# Editing a minibinder against a Paucilactobacillus amidase

The surface in question is a helical stretch and its neighboring loops on an amidase from Paucilactobacillus. The binder has 74 residues, and a script chooses its edits. All structures and binding effects here are predicted by computer, and none has been measured.

Target sequence: MNDVLIVVDVQKGLNEIPDFNHFLTRINHRIMSYRTVGKQVIFVQHNDKDMPLNSKSWEFADQLDITNADSVVSKTYPDSFLETNLESILRDNEYTNFEICGAQTEYCIDTTIRVGFHLGYQISVQHDLVGTLNNEIMTAEQINKHHEHIWQGRFAKVF

Starting binder: MARKMSREEAERVMEELARRFRKQLRFVDGELREEVLEQYKEIVRKTFIEEGLFEGSEEEAEEFLRRLEEEARR

Predicted starting complex, target first:
Amino acid sequence: MNDVLIVVDVQKGLNEIPDFNHFLTRINHRIMSYRTVGKQVIFVQHNDKDMPLNSKSWEFADQLDITNADSVVSKTYPDSFLETNLESILRDNEYTNFEICGAQTEYCIDTTIRVGFHLGYQISVQHDLVGTLNNEIMTAEQINKHHEHIWQGRFAKVF
Amino acid sequence: MARKMSREEAERVMEELARRFRKQLRFVDGELREEVLEQYKEIVRKTFIEEGLFEGSEEEAEEFLRRLEEEARR
Repeated sequence: MNDVLIVVDVQKGLNEIPDFNHFLTRINHRIMSYRTVGKQVIFVQHNDKDMPLNSKSWEFADQLDITNADSVVSKTYPDSFLETNLESILRDNEYTNFEICGAQTEYCIDTTIRVGFHLGYQISVQHDLVGTLNNEIMTAEQINKHHEHIWQGRFAKVF
Repeated sequence: MARKMSREEAERVMEELARRFRKQLRFVDGELREEVLEQYKEIVRKTFIEEGLFEGSEEEAEEFLRRLEEEARR
């Protein structure tokens, strides 16, 4: 386990992610694993014109294992660090590494991993804990596999 | 030496696990309910049985596991 788990954008607007309930079940299992050993979980919540602040699509997924005690970082860019308090939280707790999961693989997850790597963090990703939508070019499965392959050994440890 | 979890701490953790488990059961059925059950059993075994937290912790964990199984199969 890393110092902290960062759960990115597991929100209702992304409920079309293939096998969304299974995806959430896997994410909740990892959340509970961190909580059980007394490690923090940080939730990142995205808003923009396609997922407006305070809209239903912006809300965290109902199945997500989040509590009122958990830290929530609001963001408006794919980069979870940009114009947010995420790095302040990490520095204030003296965290030097984090695990990341959530959505979307090719947008917020990929961007946050590359920026986190640039900032000097050691990053881990559990296989099958990133999710996205099919697009006109690739299936979600292909996108996930492709990005995990890119990250491993260069930007993060995929396990 | 790592500090063992007290009985009171263990009870609080078990109560929290049960609450989260019941919440998850509202969102899953069929094979996914069994998968969720097995995930929680794994966490309970690792946390309370394999770690040997306090005298009687294994017996209490086994009773807790039986309750989770009953809830999953209602």

Each design is compared with the baseline, the best binder so far. The first baseline is the starting binder, which has no reliable placement on the target.

## R19G+Y40R

Binder Arg19 lies in helix 1 and Tyr40 in helix 2, neither with known contacts. What R19G+Y40R produces is weaker predicted binding. Placement remains uncertain, so contacts offer no explanation, though glycine generally destabilizes helices.

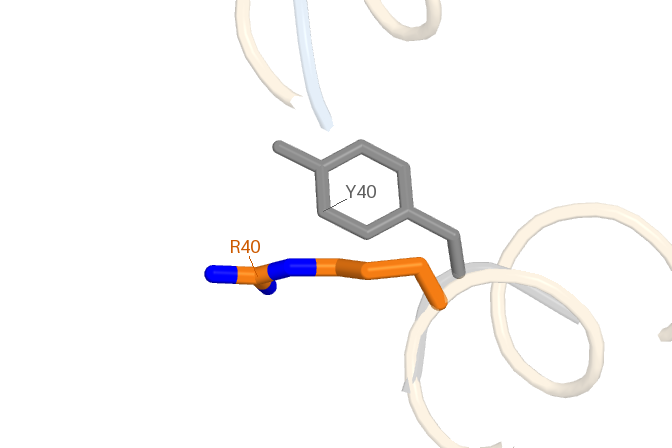
Y40R, with the old binder overlaid on the new pose and no target residue near enough to draw; close-ups show old side chains gray, new ones orange and target residues blue. The close-ups each come from a single predicted structure, whose polar contacts are dashed; the description keeps to bonds found in a majority of the models.

## Q39S

Binder Gln39, in helix 2, has no assignable partner yet. The model's output for Q39S is impaired binding. The shorter serine also leaves the binder without a dependable pose, so the cause is unclear.

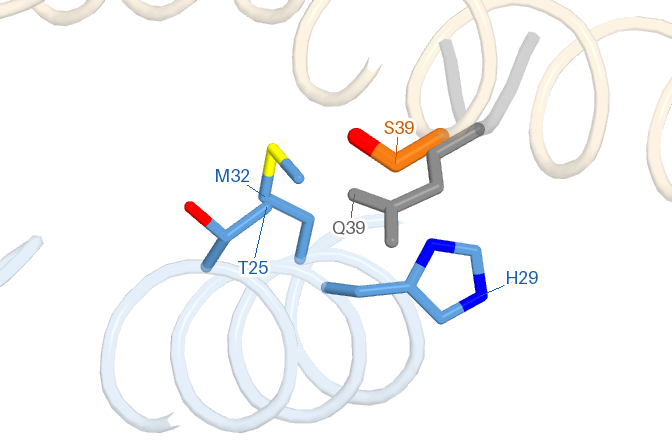
Q39S with target Thr25, His29 and Met32.

## Q24E+F27Y

Binder Gln24 and Phe27 are in helix 1, their contacts unknown. With Q24E+F27Y included, the binder is expected to underperform the baseline. The edits add a negative charge and a hydroxyl, but the pose is too uncertain to blame either.

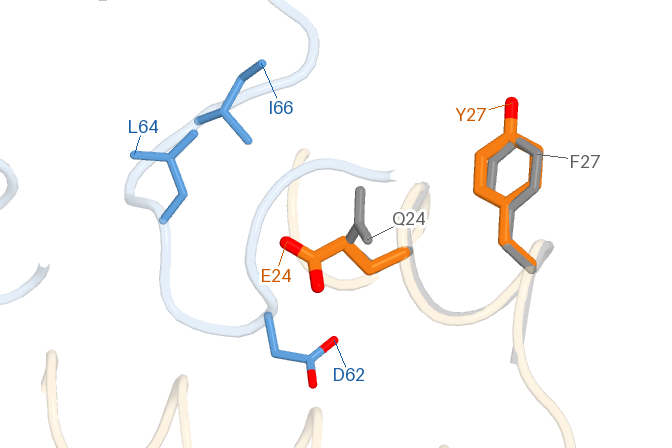
Q24E+F27Y, old binder overlaid on the new pose, with target Asp62, Leu64 and Ile66.

## V36R+Q39L

Binder Val36 and Gln39 sit about a turn apart in helix 2, without established contacts. V36R+Q39L produces weaker computed binding. Again no trustworthy interface emerges to explain the result.

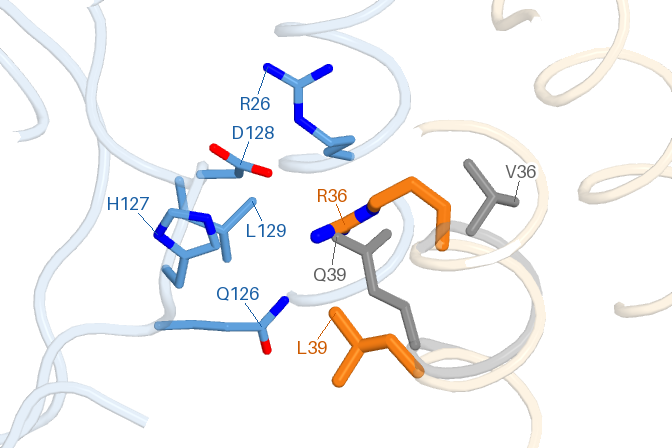
V36R+Q39L, old binder overlaid on the new pose, with target Arg26, Gln126, His127, Asp128 and Leu129.

## T47F

Binder Thr47 is a small polar residue in helix 2, with no known partner. The model's output for T47F is improved binding, and this design becomes the baseline.

The binder now has a well-defined pose, with Phe47 resting against target Met1, Ser33, Thr36 and Val37. A broad aromatic ring can cover nonpolar surface beyond threonine's reach, which probably anchors the helix.

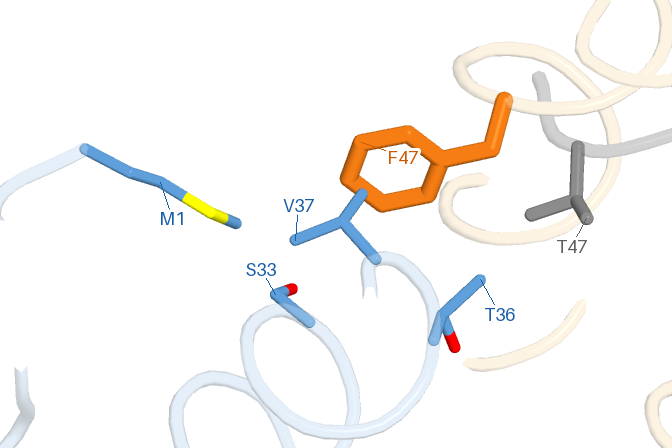
T47F with target Met1, Ser33, Thr36 and Val37.

## Q39H

In the new baseline, binder Gln39 lies against target Thr25 and His29, and its backbone hydrogen-bonds to His29. With Q39H, the binder is predicted to fall far behind the baseline.

The pose becomes unreliable. A rigid ring may fit poorly where flexible glutamine lies along the target helix. Serine and leucine also appeared here in losing designs, though before any pose was established.

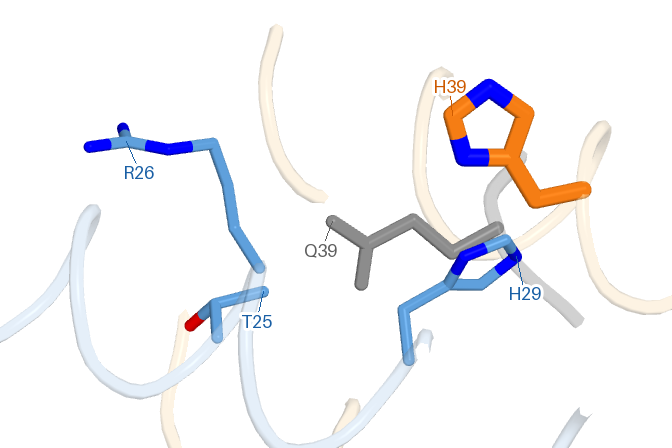
Q39H with target Thr25, Arg26 and His29.

## E31A+I43F

In binder helix 2, Glu31 grazes target His22, while Ile43 nestles against target His29, Met32 and Thr36. E31A+I43F produces much weaker predicted binding.

No dependable pose remains. Crowding by the larger phenylalanine is plausible, since Ile43 has the closer contacts, but the effect of E31A cannot be separated out.

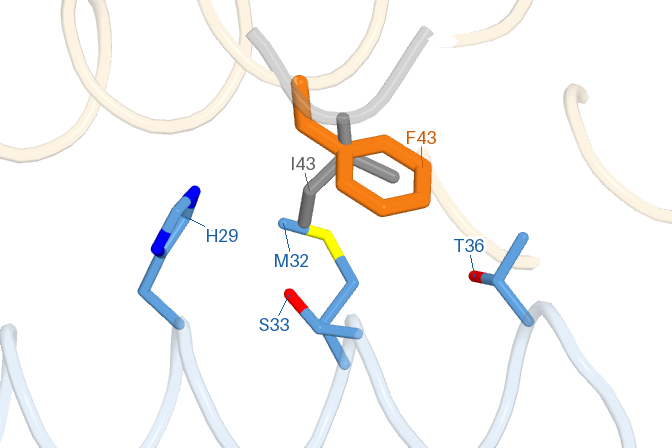
I43F with target His29, Met32, Ser33 and Thr36.

## I43L+F47L

Binder Ile43 and Phe47 together cover the target from His29 to Val37, and Phe47 also meets target Met1. The model's output for I43L+F47L is severely impaired binding.

The binder loses its defined placement. Both positions stay hydrophobic, so shape probably matters: leucine branches differently from isoleucine and covers less than phenylalanine. Either edit could be responsible.

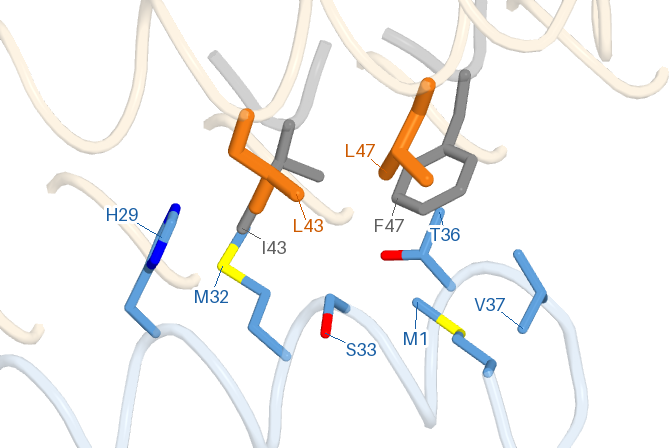
I43L+F47L with target Met1, His29, Met32, Ser33, Thr36 and Val37.

## R20H+E35L

Binder Arg20, in helix 1, touches target Met32 and forms a salt bridge with target Asp65, while lying near the like charge of target Arg35. Binder Glu35, in helix 2, brushes target His22 and Thr25. With R20H+E35L, the binder is predicted to outbind the baseline by a wide margin, and both edits are kept.

His20 still lies against target Met32 and Asp65, and hydrogen-bonds to Arg35 and Asp65. Being mostly neutral, histidine probably relieves the repulsion. Leu35 settles on target Thr25, whose methyl group suits a nonpolar neighbor. Binder Gln39 trades its backbone bond to target His29 for a bond to the Thr25 backbone, and binder Met1 leaves target Val37. The gain belongs to the pair of edits.

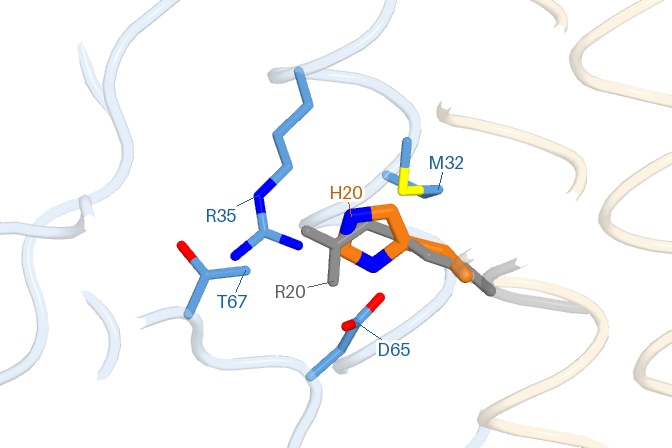
R20H with target Met32, Arg35, Asp65 and Thr67.

## L17W

Binder Leu17, in helix 1, rests on target Met32. L17W produces far weaker modelled binding. The pose is no longer reliable, suggesting that tryptophan is too bulky for this space.

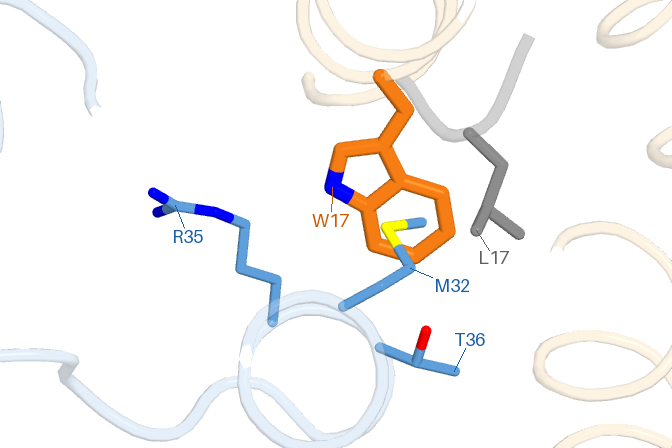
L17W with target Met32, Arg35 and Thr36.

## L17I

Binder Leu17, beside target Met32, now changes to its isomer. The model's output for L17I is essentially unaltered binding, so leucine stays.

Ile17 only skims target Met32 and Thr36, and binder His20 now leans on target Arg35 without hydrogen-bonding to it. A side chain of leucine's size seems acceptable even with looser contact.

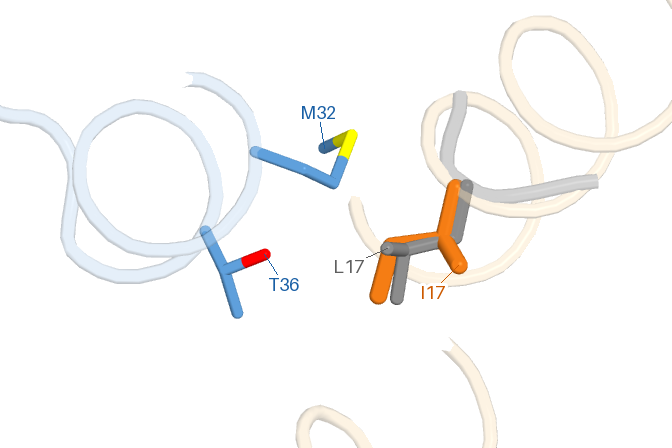
L17I with target Met32 and Thr36.

## M5R

Binder Met5, in the loop before helix 1, makes glancing contact with target Thr36. With M5R, the binder is expected to outbind the baseline, and the edit is carried forward.

Arg5 hydrogen-bonds to the backbone of target Thr36. Carbonyls near the end of a helix often lack partners, so a long, positively charged donor plausibly suits this spot.

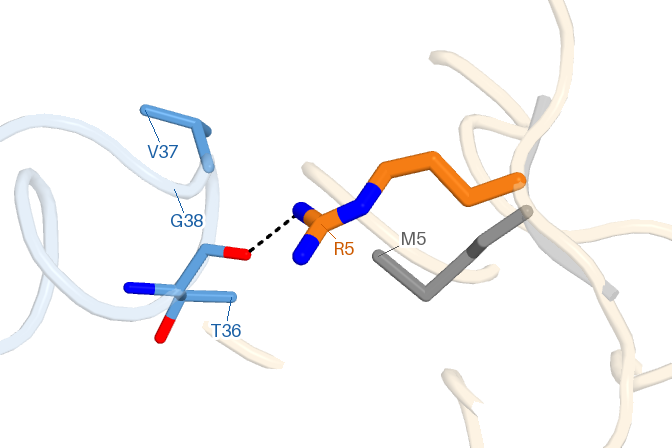
M5R with target Thr36, Val37 and Gly38.

## E16I

Binder Glu16, in helix 1, just reaches target Arg35. E16I produces about the same predicted binding and is not kept. Ile16 brushes target Met32 instead, and the position seems too peripheral for its charge to matter much.

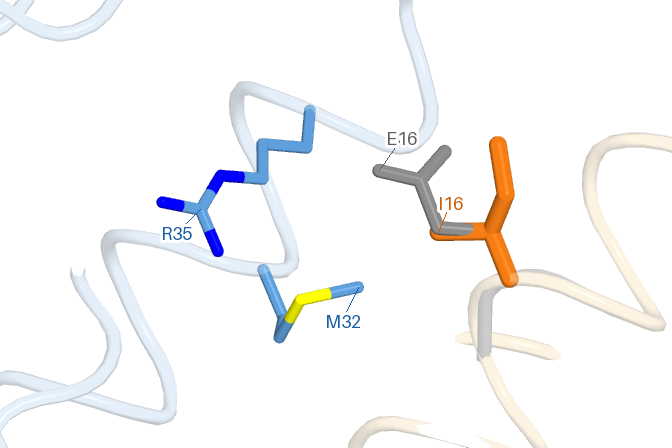
E16I with target Met32 and Arg35.

## L32M

Binder Leu32, in helix 2, lies across target Asn21 and His22. The model's output for L32M is nearly unaltered binding, leaving the baseline in place. Methionine covers the same residues, apparently supplying equivalent nonpolar surface.

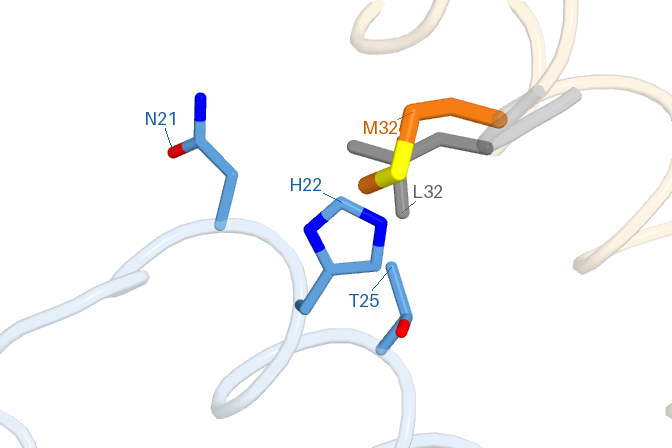
L32M with target Asn21, His22 and Thr25.

## L17M+F27N

In binder helix 1, Leu17 touches target Met32, and Phe27 covers target Asp62 and Gln63. With L17M+F27N, the binder is predicted to track the baseline closely, and neither edit is adopted.

Methionine keeps the contact with target Met32, while Asn27 reaches only Gln63. Binder His20 swaps its hydrogen bond to target Arg35 for simple packing, and binder Leu32 leaves target Asn21. Unless the edits offset each other, this polar target loop has little need of an aromatic partner.

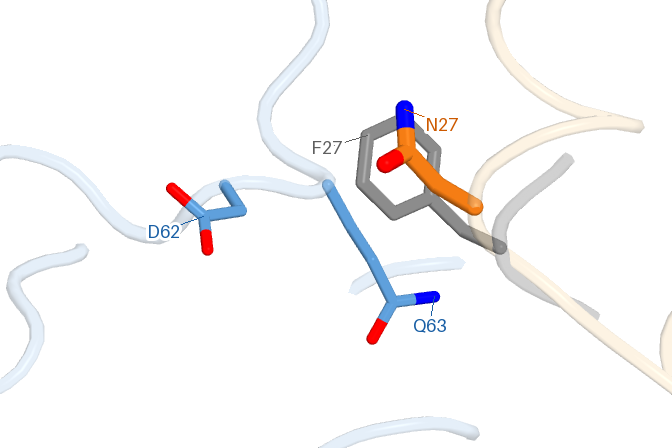
F27N with target Asp62 and Gln63.

## V13T

Binder Val13, in helix 1, sits against target Thr36. V13T produces little change in computed binding, so valine remains.

The similarly shaped threonine preserves the contact. Binder Arg5 loses its bond to the target Thr36 backbone, which suggests that this bond may not fully explain the benefit of M5R.

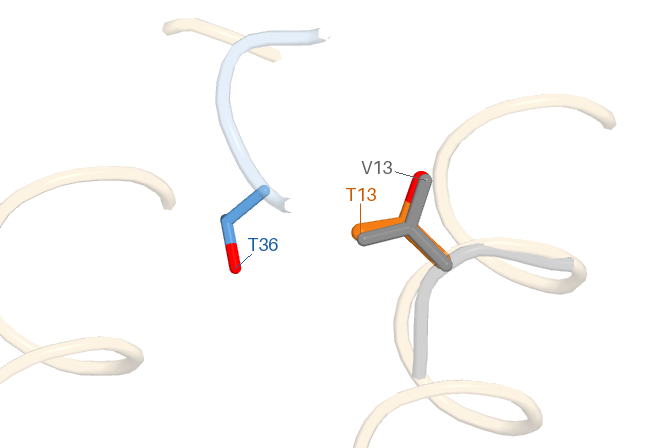
V13T with target Thr36.

## Y40V

Binder Tyr40, in helix 2, presses on target Met32. The model's output for Y40V is impaired binding.

Val40 still touches target Met32. Binder Arg5 and Lys23 gain bonds to the backbones of target Arg35 and Leu64, respectively, while binder His20 gains contact with target Asn28 and loses its bond to Arg35. These shifts do not clearly explain the decline. The aromatic ring may fill space or support the binder's helices, which would also fit the earlier loss with R19G+Y40R.

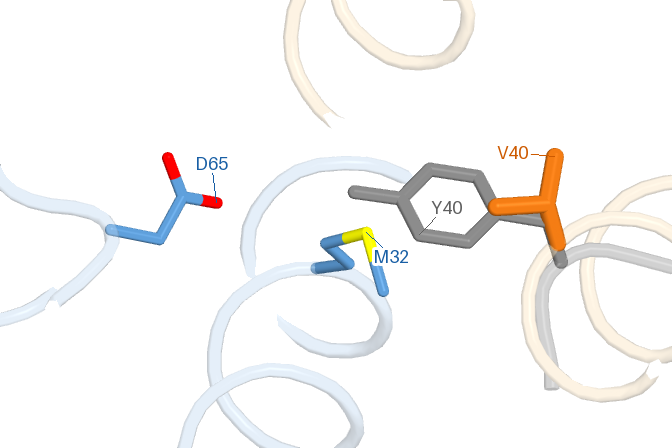
Y40V with target Met32 and Asp65.

## L32Q+E42K

In binder helix 2, Leu32 covers target Asn21 and His22, and Glu42 hydrogen-bonds to target His29. With L32Q+E42K, the binder is expected to underperform the baseline badly.

Gln32 merely grazes target Asn21, Lys42 scarcely reaches target His29, and binder His20 loses its bond to target Arg35. Glutamine is more polar than the tolerated methionine, and lysine cannot accept a hydrogen bond as glutamate does. Either change, or both, may account for the drop.

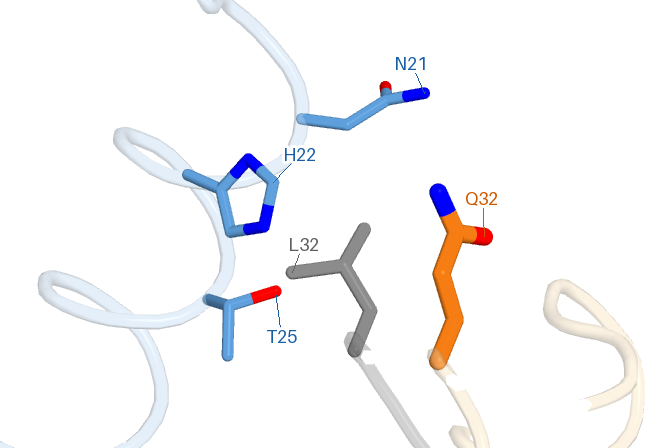
L32Q with target Asn21, His22 and Thr25.

## H20K

Binder His20 rests against target Met32 and Asp65 and hydrogen-bonds to Arg35 and Asp65. H20K produces much weaker predicted binding.

Lys20 keeps the packing and forms a salt bridge with target Asp65, but puts positive charge beside target Arg35, as arginine did. Binder Gln24 loses its bonds to target Asn28 and the Gln63 backbone, and binder Phe27 leaves target Asp62. Other designs lost the bond between His20 and Arg35 at no apparent cost, so repulsion and the disturbed neighbors are likelier causes.

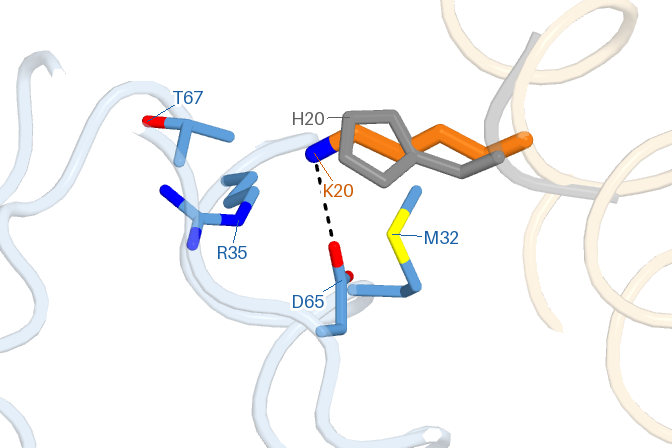
H20K with target Met32, Arg35, Asp65 and Thr67.

## The best design

The best design carries M5R+R20H+E35L+T47F. It is predicted to bind far better than the starting binder, with a confidently modelled interface.

Final binder: MARKRSREEAERVMEELARHFRKQLRFVDGELRELVLEQYKEIVRKFFIEEGLFEGSEEEAEEFLRRLEEEARR

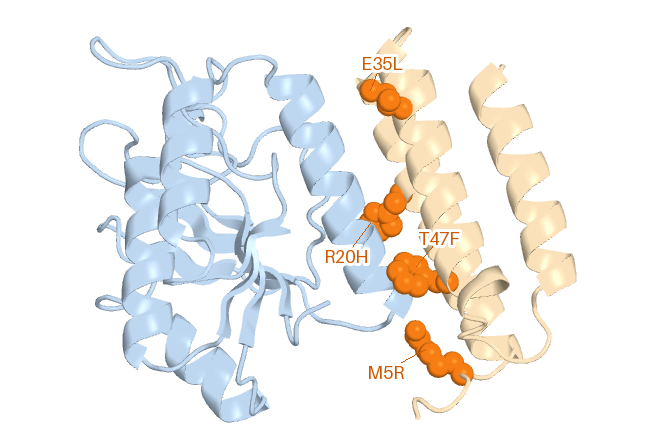
The final complex, with the target pale blue, the binder pale orange and the side chains that differ from the start as orange spheres.

## What this target wants from a binder

The predictions favor well-fitted nonpolar cover over the target helix around Met32, Thr36 and Val37. Binder Phe47 is the clearest anchor, flanked by Ile43 and Leu53, and Tyr40 is preferred over valine. Binder position 17 takes a medium hydrophobic side chain, and position 13 accepts valine or threonine. Toward the helix's other end, leucine or methionine suits binder position 32, and Leu35 is favored as part of R20H+E35L.

Among polar contacts, the predictions favor histidine at binder position 20, between target Arg35 and Asp65, and arginine at position 5, near the target Thr36 backbone. The best design also retains Gln24 facing target Asn28 and Gln63, Gln39 against target Thr25 and His29, and Glu42 bonded to target His29. Binder positions 16 and 27 appear more permissive.

The predictions disfavor a positive charge at binder position 20, even one that makes a salt bridge, along with tryptophan at 17 and histidine at 39. They also warn against the tested pairs that reshape Ile43 or combine a polar residue at 32 with a charge reversal at 42.